# Nanobody mutations at a helical site on a tetratricopeptide repeat protein

A tryptophan, flanked on its helix by alanines and a phenylalanine, marked the site examined here on a tetratricopeptide repeat protein from Pseudomonadota. The binder was a 118-residue nanobody. All structures and outcomes came from computational prediction, and none was measured in an assay.

Target sequence: NLGVMYANGQGVRQDDAQAVQWFRKAAEQGVAEAQYILGMAYADGQGVRQDDAQAVQWFRKAAEQGYADAQFNLGVMYANGQGVRQDNAQAVQWYRKAAEQGYADAQYNLGVMYENGRGVRQDYAQAVQ

Starting nanobody: QVQLQESGGGLVQAGGSLRLSCAASGTTFNIVNRGWYRQAPGKERELVAGIFRNGFIIYADSVKSRFTISRDNAKNTVYLQMNSLKPEDTAVYYCAAVTFRGRIDMYWGQGTQVTVSS

The two are predicted to dock like this:
Amino acid sequence: NLGVMYANGQGVRQDDAQAVQWFRKAAEQGVAEAQYILGMAYADGQGVRQDDAQAVQWFRKAAEQGYADAQFNLGVMYANGQGVRQDNAQAVQWYRKAAEQGYADAQYNLGVMYENGRGVRQDYAQAVQ
Amino acid sequence: QVQLQESGGGLVQAGGSLRLSCAASGTTFNIVNRGWYRQAPGKERELVAGIFRNGFIIYADSVKSRFTISRDNAKNTVYLQMNSLKPEDTAVYYCAAVTFRGRIDMYWGQGTQVTVSS
């Protein structure tokens, strides 16, 4: 089914709101994993009204603490202009941080950006050789 | 399927103590986020205490320093030690498990009544 969820009360389940309360309390205390999870809740509209700007704010807090999943997702949000103005240079910077921690999806996306010259100076010799 | 079973509730005088237990079954061997919520008559269910997979602990402000959450991973059980109980702590206490696998999922126990008499 297309279980379409709207931003009014029909789209926020009580169990989901209760779970978000849990992660919000930890995120406010600086727990990076909770900040990442709260960012995901805002990105997906789970337990809160969907809001990419809020997702970016929480992903940034976790990313600045070095949480690789959040660094990757923040990169994706910059690459796509979700919750922030689209910015390939910022996307590359965040992907690189996650890639340096071994985050495979960030390594892949970084490679795609090098190949296409997005947010990096295109270097065909680097990509081919 | 996660199944959660609370125990340890009951009637206690103000200033007294109770220890709640929550045994989990149906979970393989993964340690997950576990916690306690409570619901007083006519009120919304509220977070009391939680212990994250990695051991980080959170408390509601109203119970900080009086309640202690702990866990025994070998028994797949979490505990809530409740000291210095007040009449306003009267509620049904629910054990919860919270997981994240791309989305948040909540699992609830059946609840145990705690009644604090003045």
């Amino acid at each position: 089914n297309l279980g379409v969820m709207y931003a009014n009360g029909q789209g926020v389940r009580q169990d989901d709101a209760q779970a978000v309360q849990w992660f919000r309390k930890a995120a406010e205390q600086g727990v990076a994993e909770a900040q990442y999870i709260l960012g995901m809740a805002y990105a997906d509209g789970q337990g809160v009204r969907q809001d990419d700007a809020q997702a970016v704010q929480w992903f940034r807090k976790a990313a600045e603490q070095g949480y690789a999943d959040a660094q990757f997702n923040l990169g994706v949000m910059y690459a796509n202009g979700q919750g922030v103005r689209q910015d390939n240079a910022q996307a590359v910077q965040w992907y690189r941080k996650a890639a340096e921690q071994g985050y495979a999806d960030a390594q892949y996306n970084l490679g795609v950006m090098y190949e296409n010259g997005r947010g990096v100076r295109q270097d065909y010799a680097q990509a081919v050789q | 399927q996660v199944q959660l079973q609370e125990s340890g509730g009951g009637l206690v005088q103000a200033g007294g103590s109770l220890r709640l237990s929550c045994a989990a079954s149906g979970t393989t061997f993964n340690i997950v986020n576990r916690g306690w919520y409570r619901q007083a008559p006519g009120k919304e269910r509220e977070l009391v205490a939680g212990i994250f997979r990695n051991g980080f602990i959170i408390y509601a402000d109203s119970v900080k320093s009086r309640f202690t959450i702990s866990r025994d991973n070998a028994k797949n059980t979490v505990y809530l030690q409740m000291n210095s109980l007040k009449p306003e702590d009267t509620a049904v206490y629910y054990c919860a498990a919270v997981t994240f696998r791309g989305r948040i999922d909540m699992y609830w126990g059946q609840g145990t009544q705690v009644t604090v008499s003045s």

Residues were numbered sequentially along each chain, without an antibody numbering scheme. Each step mutated the working design, meaning the best design so far, and was compared with it.

## CDR3 near target D15 and Q46

Step 1 introduced M106N in CDR3, where methionine had rested against target D15 and A19. As long as it carried M106N, the binder was predicted to underperform the working design. Asparagine stayed against D15 and hydrogen-bonded to target D16 but lost A19, suggesting that the polar bond did not repay the lost nonpolar contact.

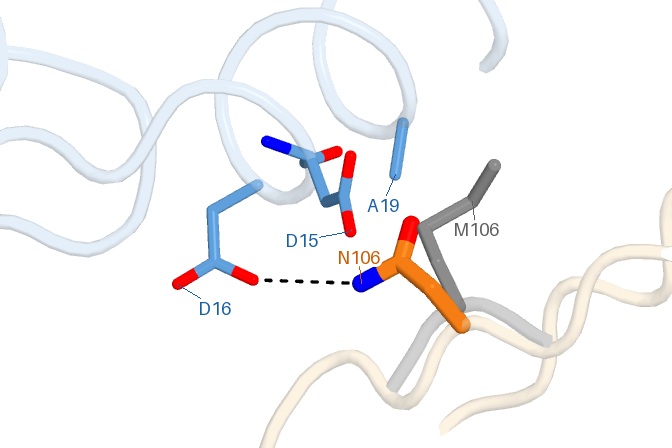
M106N beside target D15, D16 and A19, with the old side chain in gray, the new one in orange and target residues in blue. These views use one predicted model apiece and draw its polar contacts as dashes; the discussion ignores those that don't recur across predictions.

Step 2 replaced the same methionine through M106I. After this mutation, the modelled binder held the target about as tightly as the working design did. Isoleucine preserved the contacts with target D15 and A19, so another hydrophobic shape apparently served equally well. Methionine was retained.

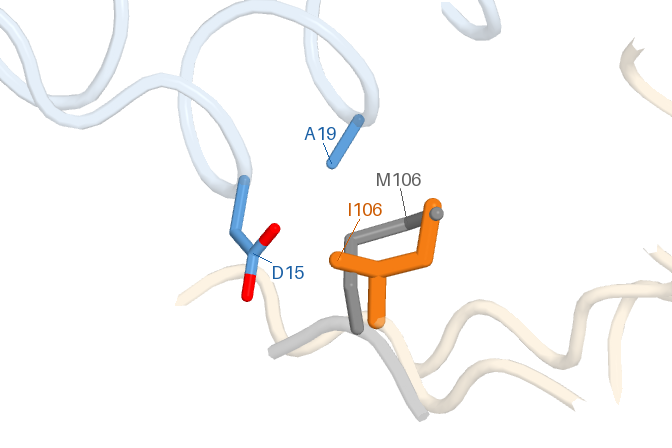
M106I with target D15 and A19.

Step 3 made I104T, at a CDR3 residue that had contacted target A19, F23, I37 and Q46 and used its backbone to hydrogen-bond to Q46. In predicted binding, the advantage went to the working design. The variant could not be placed reliably on the target. The smaller, more polar threonine probably filled this hydrophobic patch poorly.

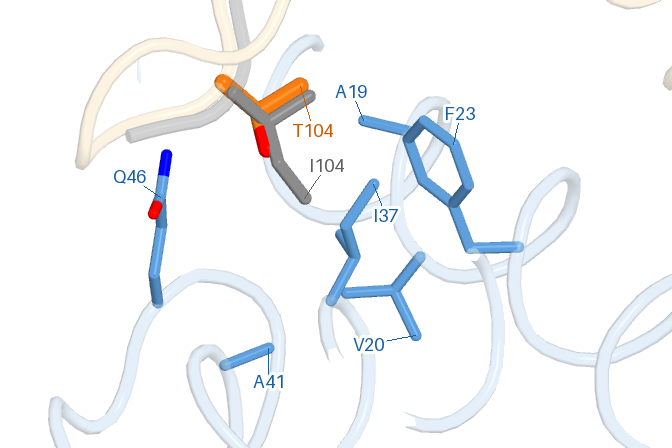
I104T with target A19, V20, F23, I37, A41 and Q46.

## The surface around target W22 and A26

Step 4 combined F56S+V98I. In CDR2, F56 had lain against target A26, Q29 and V31, while V98 in CDR3 had touched target W22 and F23. The variant was expected to bind more avidly than the working design, and it took over that role.

I98 reached target A19 as well as both aromatic rings, whereas S56 only grazed V31. Binder F52 gained target V31 and A34, and binder M106 exchanged target D15 for Q18. Fuller packing at position 98 or reduced crowding in CDR2 could have helped, but neither mutation was tested alone.

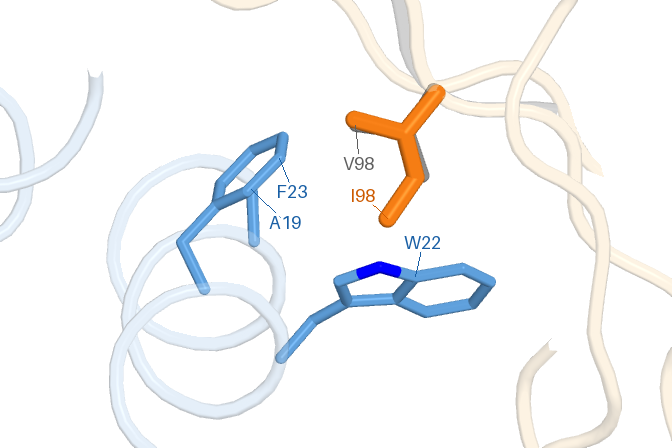
V98I with target A19, W22 and F23.

Step 5 applied N33Y+M106D. N33 in CDR1 had touched target W22, and binder M106 had touched target Q18 and A19. Against this target, the pair made for a far worse predicted binder and was discarded. No dependable binding geometry emerged. Aspartate may have been repelled by target D15 and D16, or tyrosine may have crowded W22.

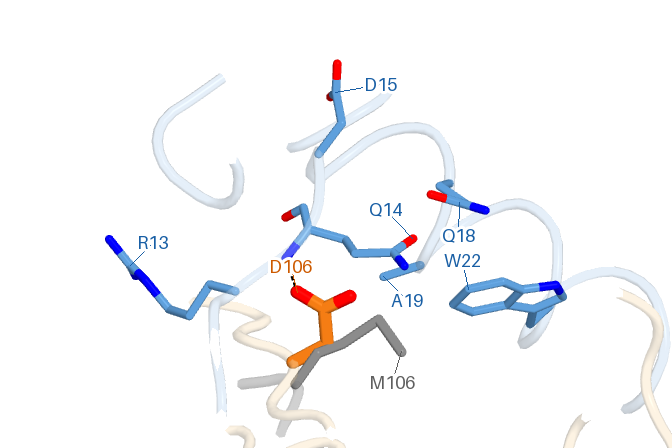
M106D with target R13, Q14, D15, Q18, A19 and W22.

Step 6 made F52M in CDR2, replacing a ring that had contacted target W22, F23, A26, V31 and A34. With F52M included, the binder was predicted to outbind the working design, and the mutation was carried forward. Methionine kept all these partners except V31. The backbone of binder I57 gained a hydrogen bond to target Q29, and binder M106 regained target D15. A flexible hydrophobic chain perhaps let CDR2 settle more comfortably than the rigid ring had.

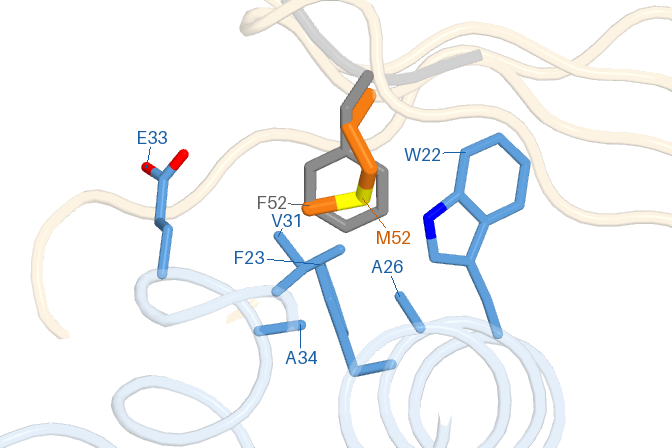
F52M with target W22, F23, A26, V31, E33 and A34.

Step 7 paired R34K+G50S, in CDR1 and CDR2 respectively, where both original residues had only brushed target W22. After these mutations, the modelled binder held on more loosely than the working design, and neither was kept.

S50 pressed against W22, and K34 found no consistent partner. Binder V32 gained target F23, E33 and I37, but binder M52 lost W22. Target Q18 also lost its packing against framework Y37 and its hydrogen bond to the backbone of framework R45. Adding a side chain at position 50 may have displaced these neighbours, although R34K could also have contributed.

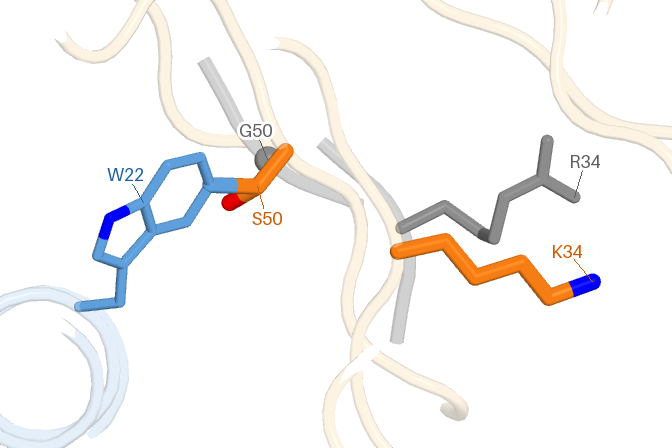
R34K+G50S with target W22.

Step 8 introduced I58Y in CDR2, where isoleucine had covered target W22, K25 and A26. The computed binding comparison favored the working design. Tyrosine lay against K25 and Q29, leaving W22 and A26. Also lost were binder R45's backbone bond to target Q18, a salt bridge from binder D61 to target K25, and binder I98's contact with target A19. The ring was probably too bulky for the space isoleucine had occupied.

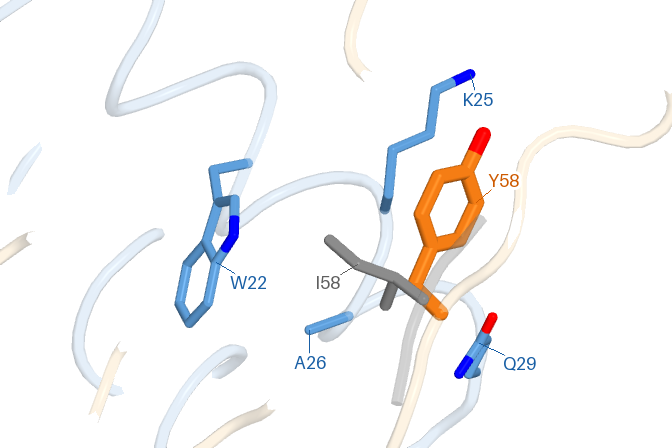
I58Y with target W22, K25, A26 and Q29.

## CDR3 across target A19, F23 and I37

Step 9 made I98E, at the isoleucine nestled against target A19, W22 and F23. The variant was expected to bind far less avidly than the working design. Its position on the target was uncertain, but burying a carboxylate among nonpolar side chains would likely have carried a high cost in lost hydration.

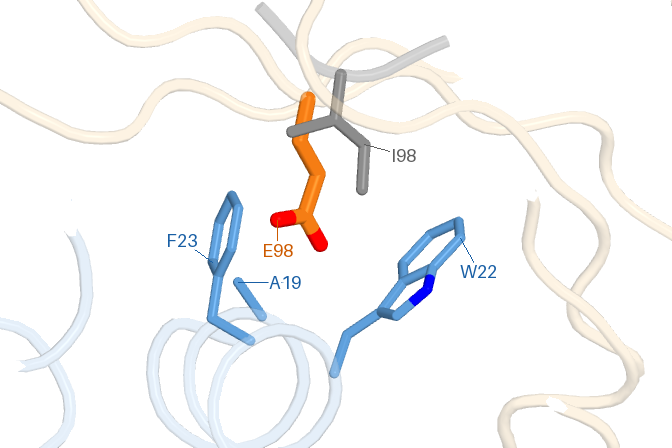
I98E with target A19, W22 and F23.

Step 10 put a shorter acid in place of the same isoleucine, through I98D. This made for a much worse binder in the prediction. Aspartate retained only target F23, and the bonds from binder I57 to target Q29 and binder D61 to target K25 disappeared. New CDR1 contacts with target F23 and I37 did not compensate. Both acids thus appeared ill suited to this hydrophobic spot, regardless of length.

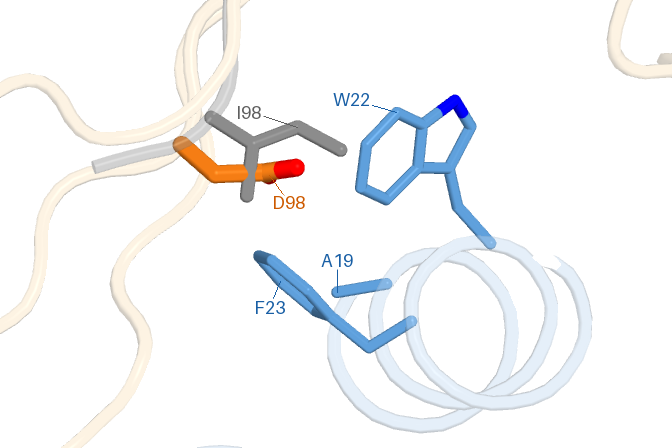
I98D with target A19, W22 and F23.

Step 11 combined S56F+M106Q. Binder S56 had skimmed target V31, and M106 had contacted target D15, Q18 and A19. As long as both mutations were present, the binder was predicted to fall far short of the working design.

F56 recovered target A26, Q29 and V31. Q106 touched target Q14, D15 and A19 and formed hydrogen bonds with Q14, D16 and the D15 backbone. However, binder I57 and W108 lost their respective hydrogen bonds to target Q29 and D15, and binder I58 lost target K25. The new interactions may have displaced more useful ones, though the effects of the two mutations could not be separated.

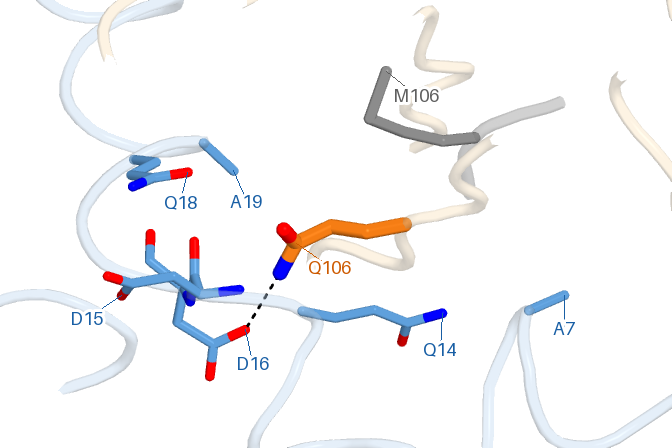
M106Q with target A7, Q14, D15, D16, Q18 and A19.

Step 12 applied I98V+F100R in CDR3. I98 had touched target A19, W22 and F23, and F100 had rested on target Y36, I37 and M40. After these mutations, the modelled grip was far looser than the working design's. V98 lost A19, R100 kept only I37, and binder M106 lost target Q18. Since valine had been accommodated in the starting design, charged arginine on a hydrophobic patch seemed the likelier cause, but no variant isolated it.

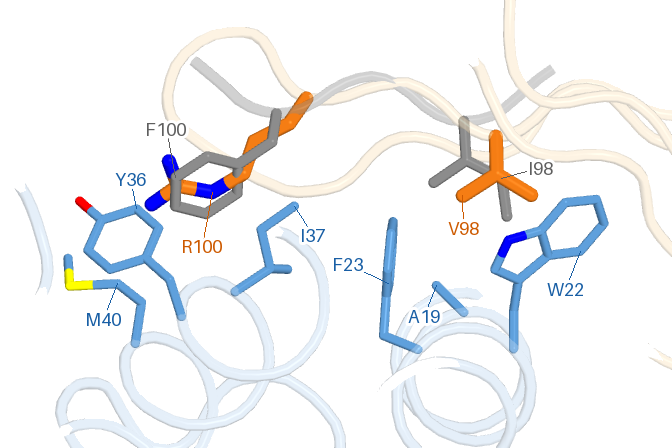
I98V+F100R with target A19, W22, F23, Y36, I37 and M40.

## The loops around target F23 and V31

Step 13 introduced N33L in CDR1, where asparagine had contacted target W22. In predicted binding, the advantage went to the variant, which became the working design. Leucine touched both W22 and F23, and the nanobody shifted on the target. Binder V32 gained target F23, E33 and I37, while binder M52 left W22 and binder D61 lost its salt bridge to target K25. Broader hydrophobic coverage by CDR1 plausibly outweighed those losses.

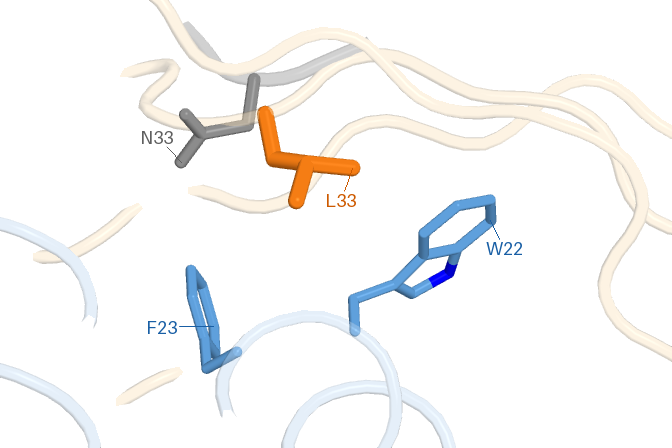
N33L with target W22 and F23.

Step 14 made N54I in CDR2, at an asparagine that had scarcely reached target V31. The binder with N54I was expected to bind less avidly than the working design. Isoleucine settled against V31, but binder M52, which by then touched V31 again, lost that contact. The mutation may have traded an existing interaction for a less useful one.

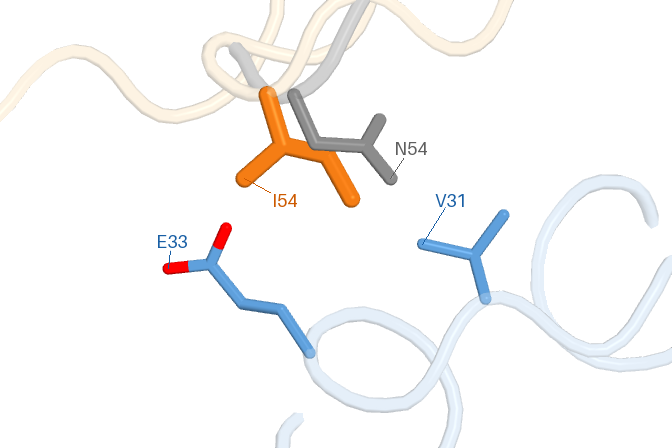
N54I with target V31 and E33.

Step 15 introduced I98T at the CDR3 isoleucine facing target A19, W22 and F23. Against the target, it made for a far worse predicted binder and was not kept. The binding geometry shifted, threonine retained only F23, and binder M52 picked up target E33. As with the acids, the loss of hydrophobic bulk was a likely cause, here without any added charge.

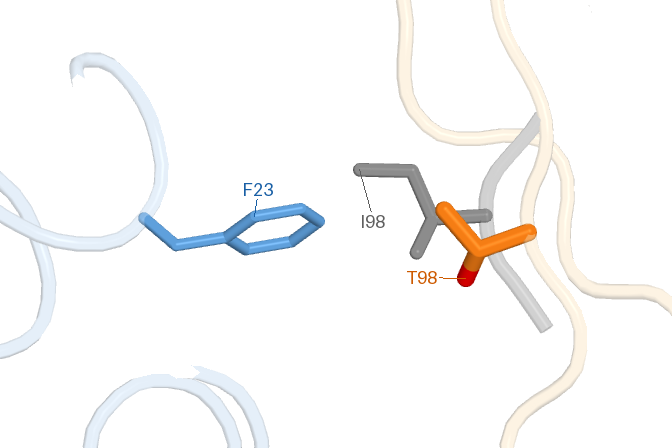
I98T with target F23, the old binder overlaid on the new pose.

## The whole interface

The best design overall carried N33L+F52M+F56S+V98I. It was predicted to bind far better than the starting nanobody, and its interface was modelled with confidence.

Final nanobody: QVQLQESGGGLVQAGGSLRLSCAASGTTFNIVLRGWYRQAPGKERELVAGIMRNGSIIYADSVKSRFTISRDNAKNTVYLQMNSLKPEDTAVYYCAAITFRGRIDMYWGQGTQVTVSS

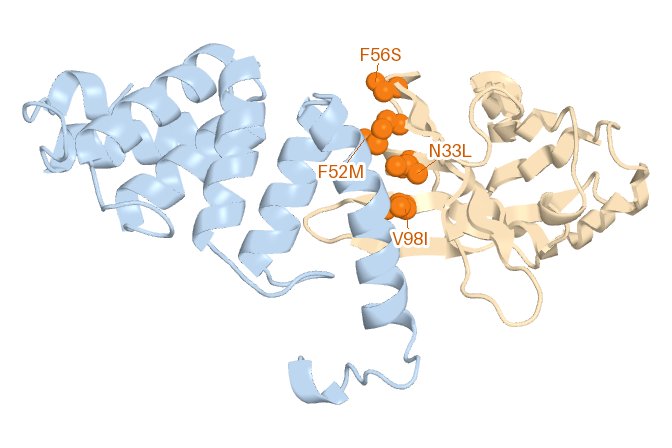
The final complex, with the target in pale blue, the binder in pale orange and side chains that differ from the start as orange spheres.

The predictions favored nonpolar, nonaromatic side chains around target A19, W22, F23 and A26: leucine at binder position 33, methionine at 52, and isoleucine at 58, 98 and 104. Binder V32 and the aromatic F100 extended this cover to target I37 and its neighbours. Position 106 accepted methionine or isoleucine, while the small serine at 56 was supported only by paired mutations. Polar contacts bordered this core, linking binder Y37, R53 and W108 to target Q18, E33 and D15, respectively, and the backbones of binder I57 and I104 to target Q29 and Q46.

The predictions disfavored acidic or polar residues at binder position 98 most clearly, along with polar replacements at 104 and 106, tyrosine at 58 and isoleucine at 54. Paired mutations also cast doubt on arginine at 100, tyrosine at 33 and R34K+G50S. Overall, they favored hydrophobic side chains sized to fit the helical surface over extra bulk or extra hydrogen bonds at its acidic edge.